A methionine on a loop between helices, its flexible and hydrophobic side chain available for packing, marked the site examined on a type 11 methyltransferase from Gammaproteobacteria. The binder was a nanobody (VHH) of 119 residues. All structures and binding outcomes described here were predicted by computation, and none was measured.

Target sequence: MKPFSPALRRTLSPTLPLMAALLLTPAFASVAADNSQAVAKAVANVQTLLKAPFHQAELEQDKSRLPVKMVQFLNITPGMTVMDLGAGGGYSTEILSAAVGDKGTVYAQNNHHLEQMASGKIIQQLYSRIEAGKLDNVKAEIWEMDAIPLHNQLDLVFWGNNIHDYYHSIGEQGTLAILKNVYAALKPGATFAVVDHIGTAGNDNAKLHRIQPELIKAVLEKAGFVDAETSDIYHNAADSHELSVFDKQIFGHTDRYFIKVKKP

Starting nanobody: QVKLQESGGGLVQPGGSLRLSCASSVPLINIFFIGWYRQAPGKQRELVAGILRGGFTTYADSVKGRFTISRDDAKNTVFLQMNSLTTEDTAVYYCNAEIDKDLRAVDYWGQGTQVTVSS

Predicted structure:
């Protein structure tokens, strides 16, 4: 199968632009307005969630995770089928559940290692959150990261604050195996998003629980993802990258890299 | 390589209070999960209360509302405040630290401290 080159797709004939502009303007404007309204609806759903009584224990995380801006950057719309990869106790799962609404679906994925940690209390936290929030569109699944049994089904996968653990423990090739499994689960044109704590070259980033942004971008490209875009919403100039992410001075306020890419 | 030292156990009357301490040889922020477990004679060890590195706490149903887990990172110490004690709370209480190392859970245990609730 030949890779299609990114055609300079907008090489238009002079006669086509006039008629195409007339024919496309109403349809293009209508599609853009519908998409913008859909994102605004997802944002409104999240804003309602943030005010819900059961969510109020998360107010400090909301300040650091900026869930409205995250949904906006990712262009999440109601009805999407998405995955929270490495969901843990389900903070991001809760946000995604609200964003995609009752006609959408969220897979909250955890592997067997995380299922066993803390005597199962992380998974208990996830289920308690699902029950308390009546998150009926969430499917909590125990799957290994490189054996997710979905193919061409997902509109978005979100992987928050966790890729550094895999990169440092199983290397670039082990991480690439995970990313190729994620790639297979995504629809063509769908989004994969990664957030992690920024590390500086030369530091012991494994010990600090950080990762160099260029390592993330490189392994995403090797997995076949394209059209990388970043967001500055998690930038924090006060974070020197010299401290463990768990140090009291920086915990919850680390400088973080936020990138989205597409499956072609 | 994590050492845990419990203290604060003892004899107390029903309705009384005790505060258990667990001192860690390493900074608490390096520990993924810290739990208080208890084992009564003839029973299996059970999780009583736990705290994740991010501050999320969990409690056994039998102690909710009576027991509070907390941490002091400056002192490398985790506490269990136990109020409204009953004879059913009589047990050896163990501190547990779980570290995520190379994507594996590694557990460390203290020696335990006896709590006896008796008239």
């Amino acid at each position: 199968m030949k890779p299609f080159s990114p055609a300079l797709r907008r090489t238009l004939s002079p006669t086509l632009p006039l008629m195409a502009a007339l024919l496309l303007t109403p349809a293009f404007a209508s599609v853009a307005a519908d998409n913008s309204q859909a994102v605004a609806k997802a944002v409104a759903n999240v804003q309602t969630l943030l005010k819900a009584p059961f969510h109020q224990a998360e107010l400090e995380q909301d300040k650091s995770r900026l869930p409205v801006k995250m949904v906006q950057f990712l262009n999440i719309t109601p009805g999407m089928t998405v995955m929270d990869l490495g969901a843990g106790g389900g903070y991001s799962t809760e946000i995604l559940s609200a964003a995609v609404g009752d006609k959408g679906t969220v897979y909250a994925q955890n592997n067997h290692h995380l299922e066993q940690m803390a005597s199962g209390k992380i998974i208990q936290q996830l289920y308690s959150r699902i029950e308390a929030g009546k998150l009926d569109n969430v499917k909590a699944e125990i799957w290994e990261m490189d054996a997710i049994p979905l193919h061409n089904q997902l509109d978005l996968v979100f992987w928050g604050n966790n890729i550094h653990d895999y990169y440092h423990s199983i290397g670039e090739q082990g991480t690439l195996a995970i990313l190729k499994n994620v790639y297979a689960a995504l629809k063509p044109g769908a989004t994969f998003a990664v957030v992690d704590h920024i590390g500086t070259a030369g530091n012991d980033n494994a010990k600090l629980h950080r990762i160099q942004p260029e390592l993330i971008k490189a392994v995403l490209e090797k997995a076949g993802f394209v059209d990388a875009e970043t967001s500055d919403i998690y930038h924090n100039a006060a974070d020197s990258h010299e401290l463990s992410v768990f140090d009291k001075q920086i915990f919850g306020h680390t400088d973080r890299y936020f990138i989205k890419v597409k499956k072609p | 390589q994590v050492k845990l030292q419990e203290s604060g156990g003892g004899l107390v009357q029903p309705g009384g209070s005790l505060r258990l301490s667990c001192a860690s040889s390493v900074p608490l922020i390096n520990i993924f999960f810290i739990g208080w477990y208890r084992q009564a004679p003839g029973k299996q060890r059970e999780l009583v209360a736990g705290i994740l590195r991010g501050g999320f706490t969990t409690y056994a149903d039998s102690v909710k509302g009576r027991f509070t887990i907390s941490r002091d990172d400056a002192k490398n110490t985790v506490f269990l405040q136990m109020n409204s004690l009953t004879t059913e709370d009589t047990a050896v209480y163990y501190c547990n630290a779980e570290i995520d190392k190379d994507l594996r859970a590694v557990d460390y245990w203290g020696q335990g401290t006896q709590v006896t609730v008796s008239s």

Residues were numbered sequentially along each chain, without an antibody scheme. In the starting model, that methionine, target M117, met F32 of the binder's CDR1 and E98 and D100 of its CDR3. CDR2 lay along the target helix bearing K121, I122 and Q125. Binder I29 rested on target F246 and F251, and binder L103 on target D165, Y166 and S169. Each mutant was made from, and compared with, the best design so far, termed the incumbent.

The thing to know about A105G was that it weakened the predicted interaction. This CDR3 alanine had only grazed target H113 and M117, yet the mutant could not be placed reliably. Glycine may have made the loop too flexible.

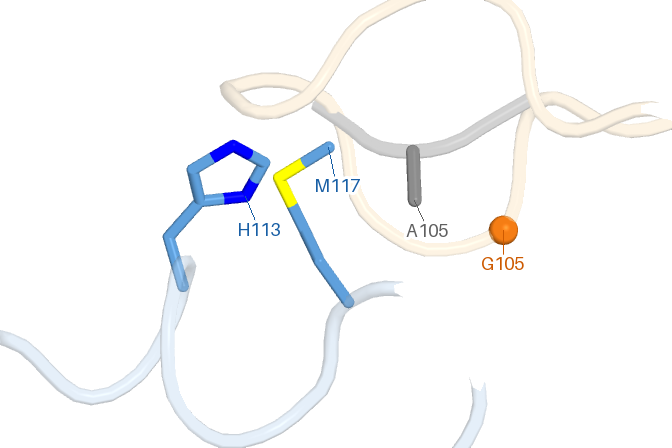
A105G near target H113 and M117, overlaid on the earlier pose, with the old side chain in gray, the new residue in orange and the target in blue. Throughout, dashed lines are the polar contacts of just the one model drawn; a bond that most other predictions lack is treated as absent in the text.

When F32I was introduced, the predicted verdict for binding was improvement, and the mutant became the incumbent. The CDR1 phenylalanine had touched target M117 and I122. Isoleucine kept only M117, while binder L52 gained target K121. The smaller hydrophobic side chain may have let CDR2 settle against the helix.

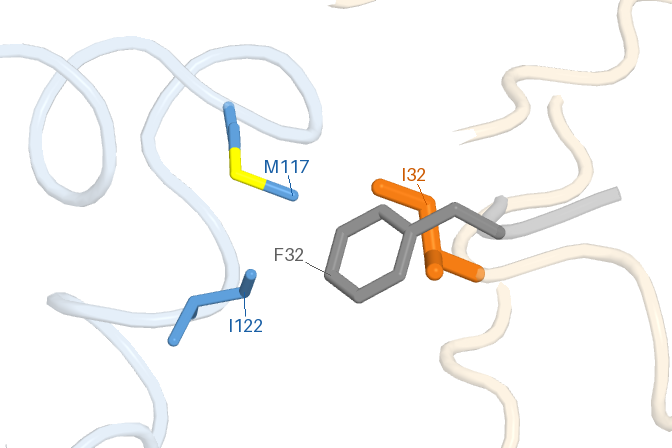
F32I beside target M117 and I122.

Computed against the incumbent, L52D was strongly negative for binding. The CDR2 leucine had nestled against target K121, I122 and Q125, whereas aspartate yielded no dependable complex. Burying a carboxylate against I122 and the aliphatic parts of its neighbours was probably costly, even beside a lysine.

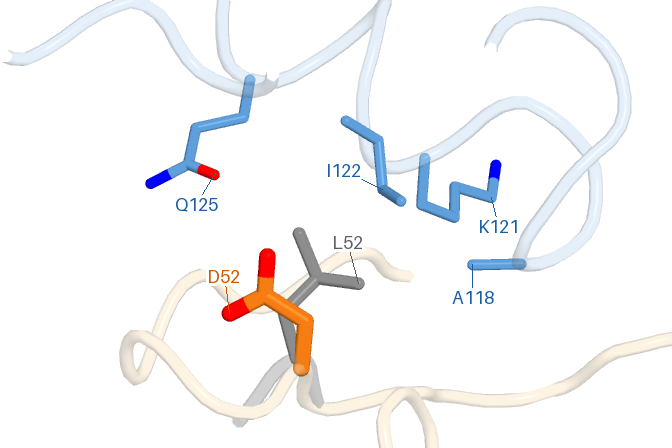
L52D overlaid on the earlier pose, with target A118, K121, I122 and Q125.

F56I greatly weakened the predicted interaction. The CDR2 ring had lain across target Q124, Q125 and S128, and the mutant's position was uncertain. A flat aromatic face likely covered this polar stretch of helix better than a short, branched chain could.

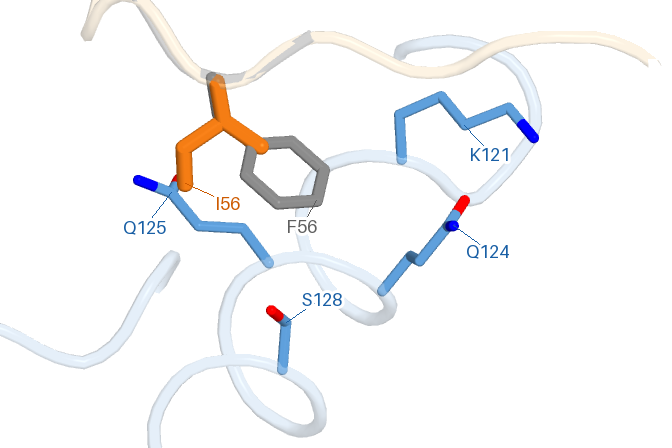
F56I overlaid on the earlier pose, with target K121, Q124, Q125 and S128.

With L52F, the modelled verdict was severe impairment. Leucine's fit against target K121, I122 and Q125 gave way to an unreliable pose. Since phenylalanine is also hydrophobic, size and shape appeared to matter here along with polarity.

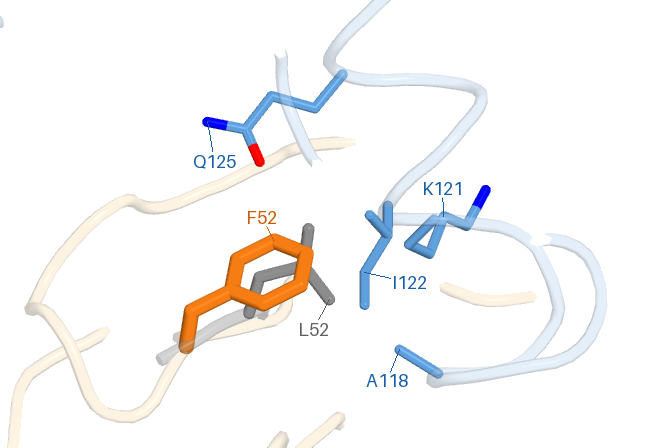
L52F among target A118, K121, I122 and Q125.

Compared with the incumbent, D100V was negative for computed binding. The CDR3 aspartate had leaned on target M117, and no trustworthy arrangement emerged for valine. Hydrophobicity alone seemed insufficient beside the methionine, and branching near the backbone may have disturbed the loop.

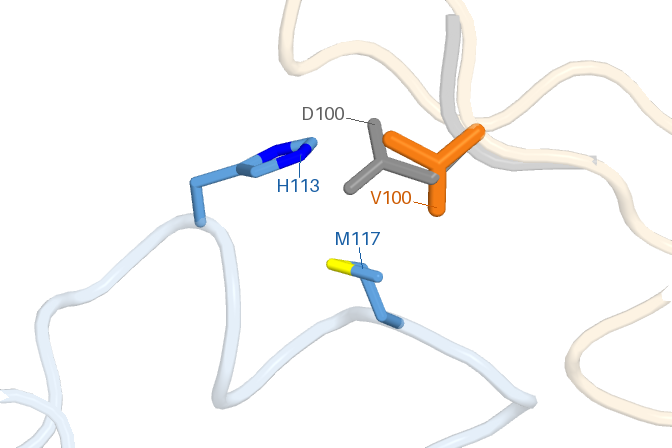
D100V near target H113 and M117.

The double substitution I32F/R53F weakened the predicted interaction. Binder I32 had contacted target M117, and R53 in CDR2 had contacted target F246, but the mutant's contacts could not be assigned with confidence. Undoing the favorable F32I may have accounted for the loss, so the effect of R53F remained unresolved.

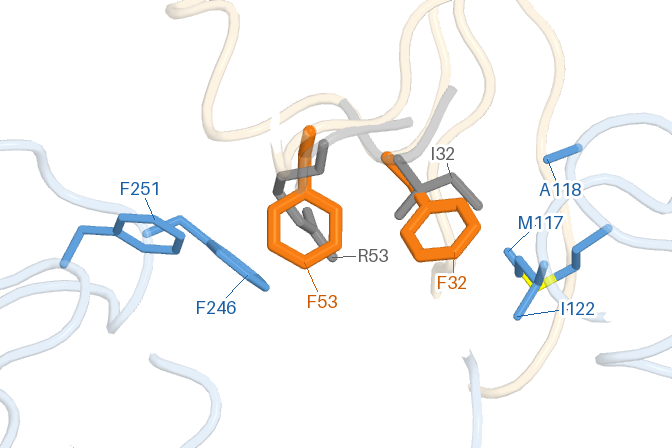
I32F/R53F with target M117, I122, F246 and F251.

When F33W/D100Y was introduced, the expected verdict was improvement, and both substitutions were carried forward. In CDR1, tryptophan retained the phenylalanine's contacts with target A118 and K121. Tyrosine kept target M117 and extended to target D165, where aspartate would have brought a like charge. Binder L103 also gained packing on target D165, and A105 on target M117, although L52 lost target K121. Aromatic rings often pair well with methionine, but neither substitution could be credited separately.

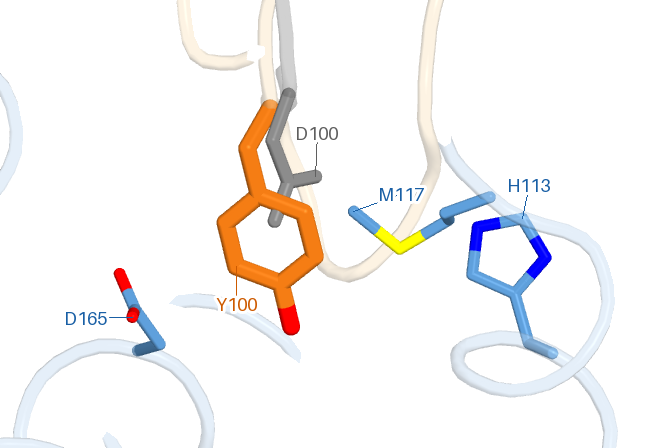
D100Y with target H113, M117 and D165.

Computed against the new incumbent, T58V/L103H was strongly negative for binding. Valine in CDR2 kept the threonine's contact with target K121 and added Q124. Histidine in CDR3 retained target S169 but gave up the leucine's contacts with D165 and Y166. Among other shifts, framework Y37 lost its hydrogen bond to target S119, and Y100 moved from target D165 to H113. The lost packing suggested that a polar ring replaced leucine poorly, though T58V may have contributed.

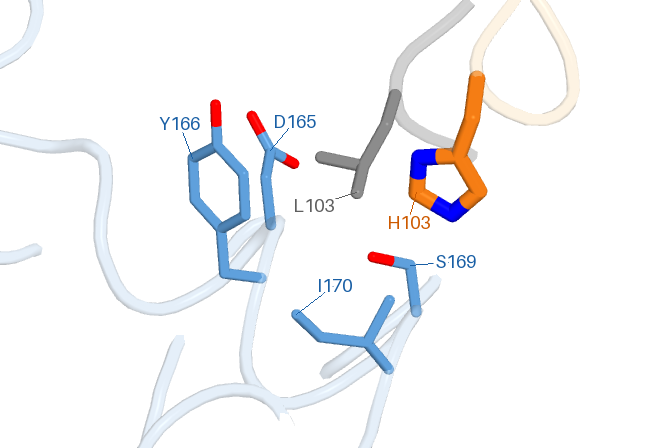
L103H beside target D165, Y166, S169 and I170.

The main finding for I29L was that it greatly strengthened the predicted interaction, making this mutant the incumbent. The CDR1 leucine preserved isoleucine's contacts with target F246 and F251 and added K248, while binder R53 gained target F251. Moving the branch one carbon outward apparently gave a closer fit to the aromatic rings and the lysine's hydrocarbon stem.

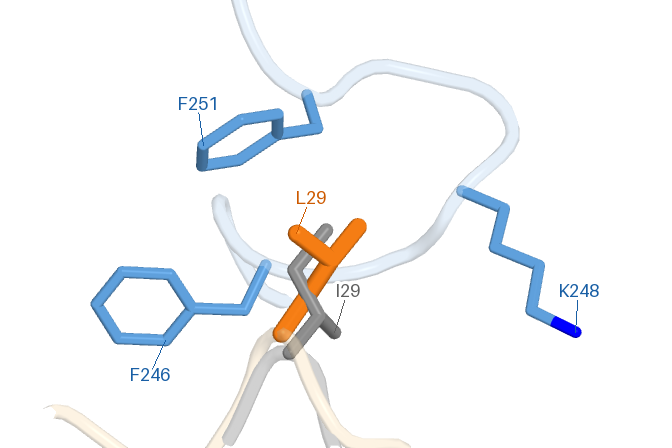
I29L with target F246, K248 and F251.

For L52Y/F56K, the predicted verdict was severe impairment. L52 had covered target I122 and Q125, and F56 target Q125 and S128, but no credible binding mode was found for the mutant. The result agreed with the earlier single substitutions, in which a ring at binder position 52 and loss of the ring at 56 were each unfavorable.

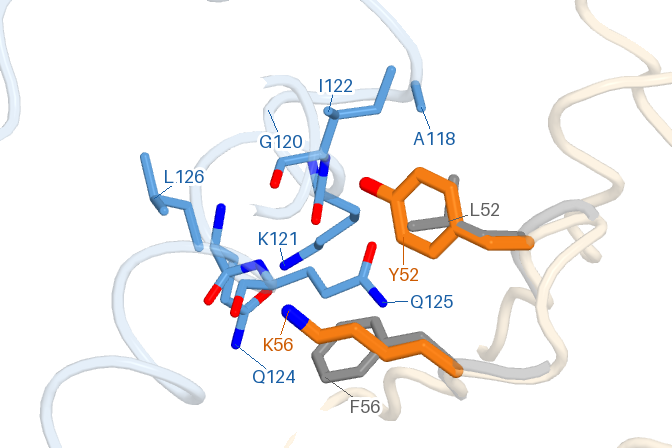
L52Y/F56K overlaid on the earlier pose, with target K121, I122, Q124 and Q125.

Relative to the incumbent, Y100S was strongly negative for modelled binding. Tyrosine had spanned target M117 and D165, whereas serine merely brushed target H113 and M117. Binder A105 lost the methionine as E98 gained it. Because W33 was unchanged, the tyrosine mattered in its own right, presumably through a reach and ring surface that serine lacked.

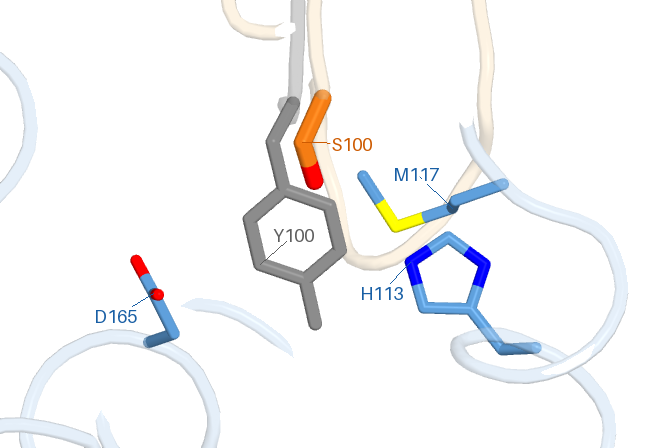
Y100S near target H113, M117 and D165.

L103W/R104N weakened the predicted interaction. Tryptophan kept the leucine's contacts with target D165, Y166 and S169 and added H113. The neighbouring CDR3 arginine had only skimmed that histidine, and asparagine made no lasting contact. Despite gains that included a hydrogen bond from T58 to target Q124, binder I32, Y37 and Y100 lost target M117, S119 and D165, respectively. The bulky indole may have shifted the nanobody, although its effect was not isolated.

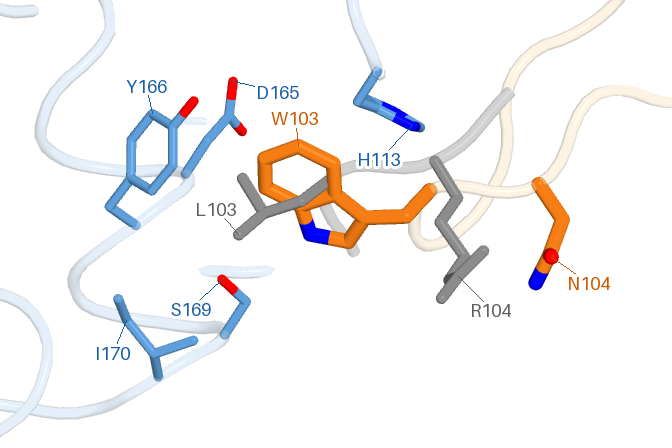
L103W/R104N with target H113, D165, Y166 and S169.

When L52F/T58D was introduced, the computed verdict was severe impairment. Leucine had sat against target I122 and Q125 and threonine against target K121, while the mutant's placement was doubtful. L52F had already been damaging alone, and an acid near the lysine did not rescue it.

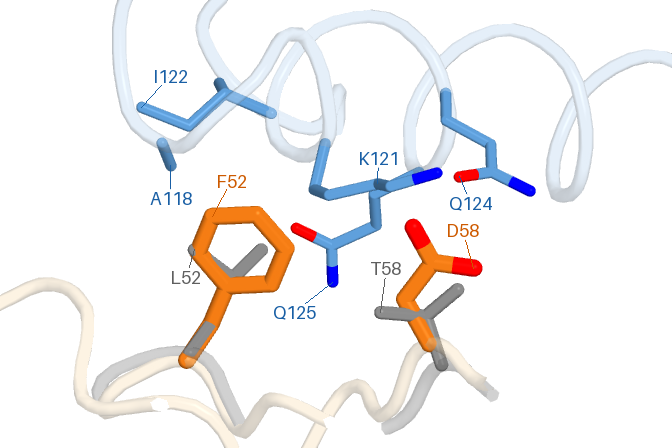
L52F/T58D overlaid on the earlier pose, with target K121, I122, Q124 and Q125.

Computed against the incumbent, A105E was strongly negative for binding. By this stage alanine touched target M117 and formed a hydrogen bond through its backbone to target H113. Glutamate kept the methionine contact but exchanged that bond for one to the backbone of target A118. The new bond probably failed to repay the cost of stripping water from a charged group.

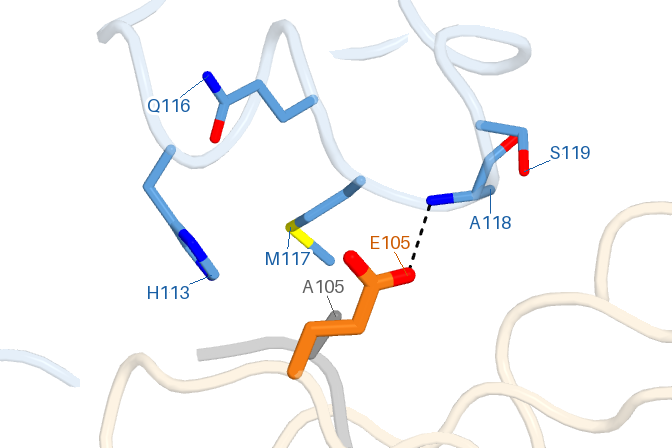
A105E among target H113, M117, A118 and S119.

The point to note about L103M was that it greatly weakened the predicted interaction. Like leucine, methionine contacted target D165, Y166 and S169, and its backbone added a hydrogen bond to target H113. Binder Y100 lost target D165 and A105 lost target M117, but L52, T58 and Y100 gained other contacts. These mixed changes did not readily explain so large a decline.

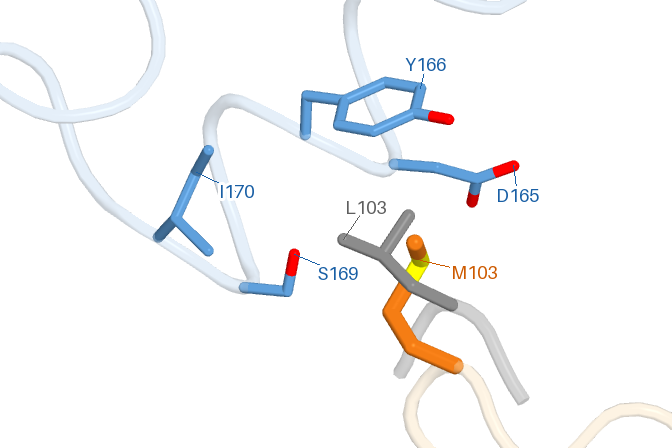
L103M beside target D165, Y166, S169 and I170.

With L29A, the predicted verdict was severe impairment. Alanine still touched target F246 and F251 but no longer reached K248, and binder I32 lost target M117. A methyl group was presumably too small to fill the space that leucine had occupied.

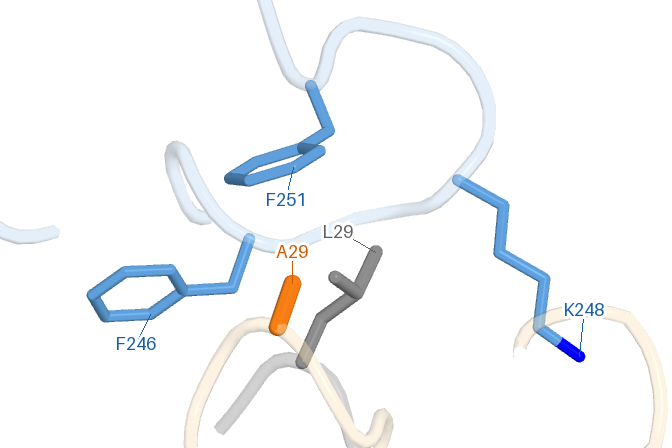
L29A with target F246, K248 and F251.

The best design overall carried I29L/F32I/F33W/D100Y. Its predicted binding was far better than that of the starting nanobody, and its interface was modelled with confidence.

Final nanobody: QVKLQESGGGLVQPGGSLRLSCASSVPLLNIIWIGWYRQAPGKQRELVAGILRGGFTTYADSVKGRFTISRDDAKNTVFLQMNSLTTEDTAVYYCNAEIYKDLRAVDYWGQGTQVTVSS

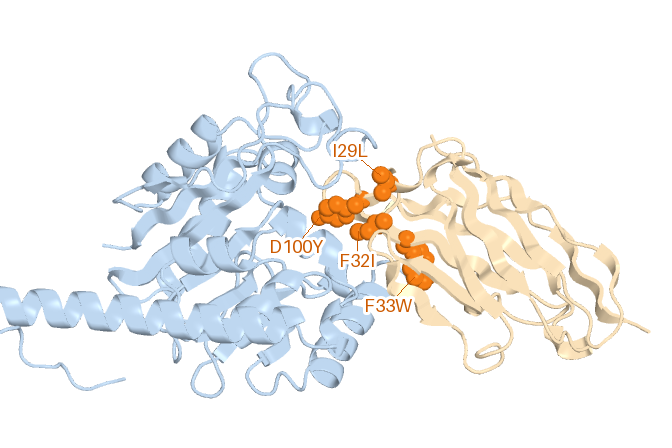
The final complex, with the target in pale blue, the binder in pale orange and the side chains that differ from the start as orange spheres.

Taken together, the predictions favored closely fitted hydrophobic and aromatic side chains. The target loop bearing F246, K248 and F251 preferred leucine at binder position 29 over isoleucine or alanine, with R53 alongside. Around target M117 and A118, the favored combination was isoleucine at 32, tryptophan at 33 (never tested alone), alanine at 105 and a tyrosine at 100 long enough to reach target D165. Hydrogen bonds from binder Y37 to target S119, and from E98 to the backbone of target A118, accompanied this packing. The target helix from K121 to S128 was best served by leucine at 52 and phenylalanine at 56, with threonine retained at 58, and the target surface of D165, Y166 and S169 by leucine at 103.

The predictions disfavored an acid or a ring at binder position 52, loss of the ring at 56, valine or serine at 100, and glycine or glutamate at 105. They also disfavored methionine at 103, as well as the double mutants carrying histidine or tryptophan there. Added contacts did not ensure better predicted binding, particularly when existing packing on target M117 and D165 was lost in exchange.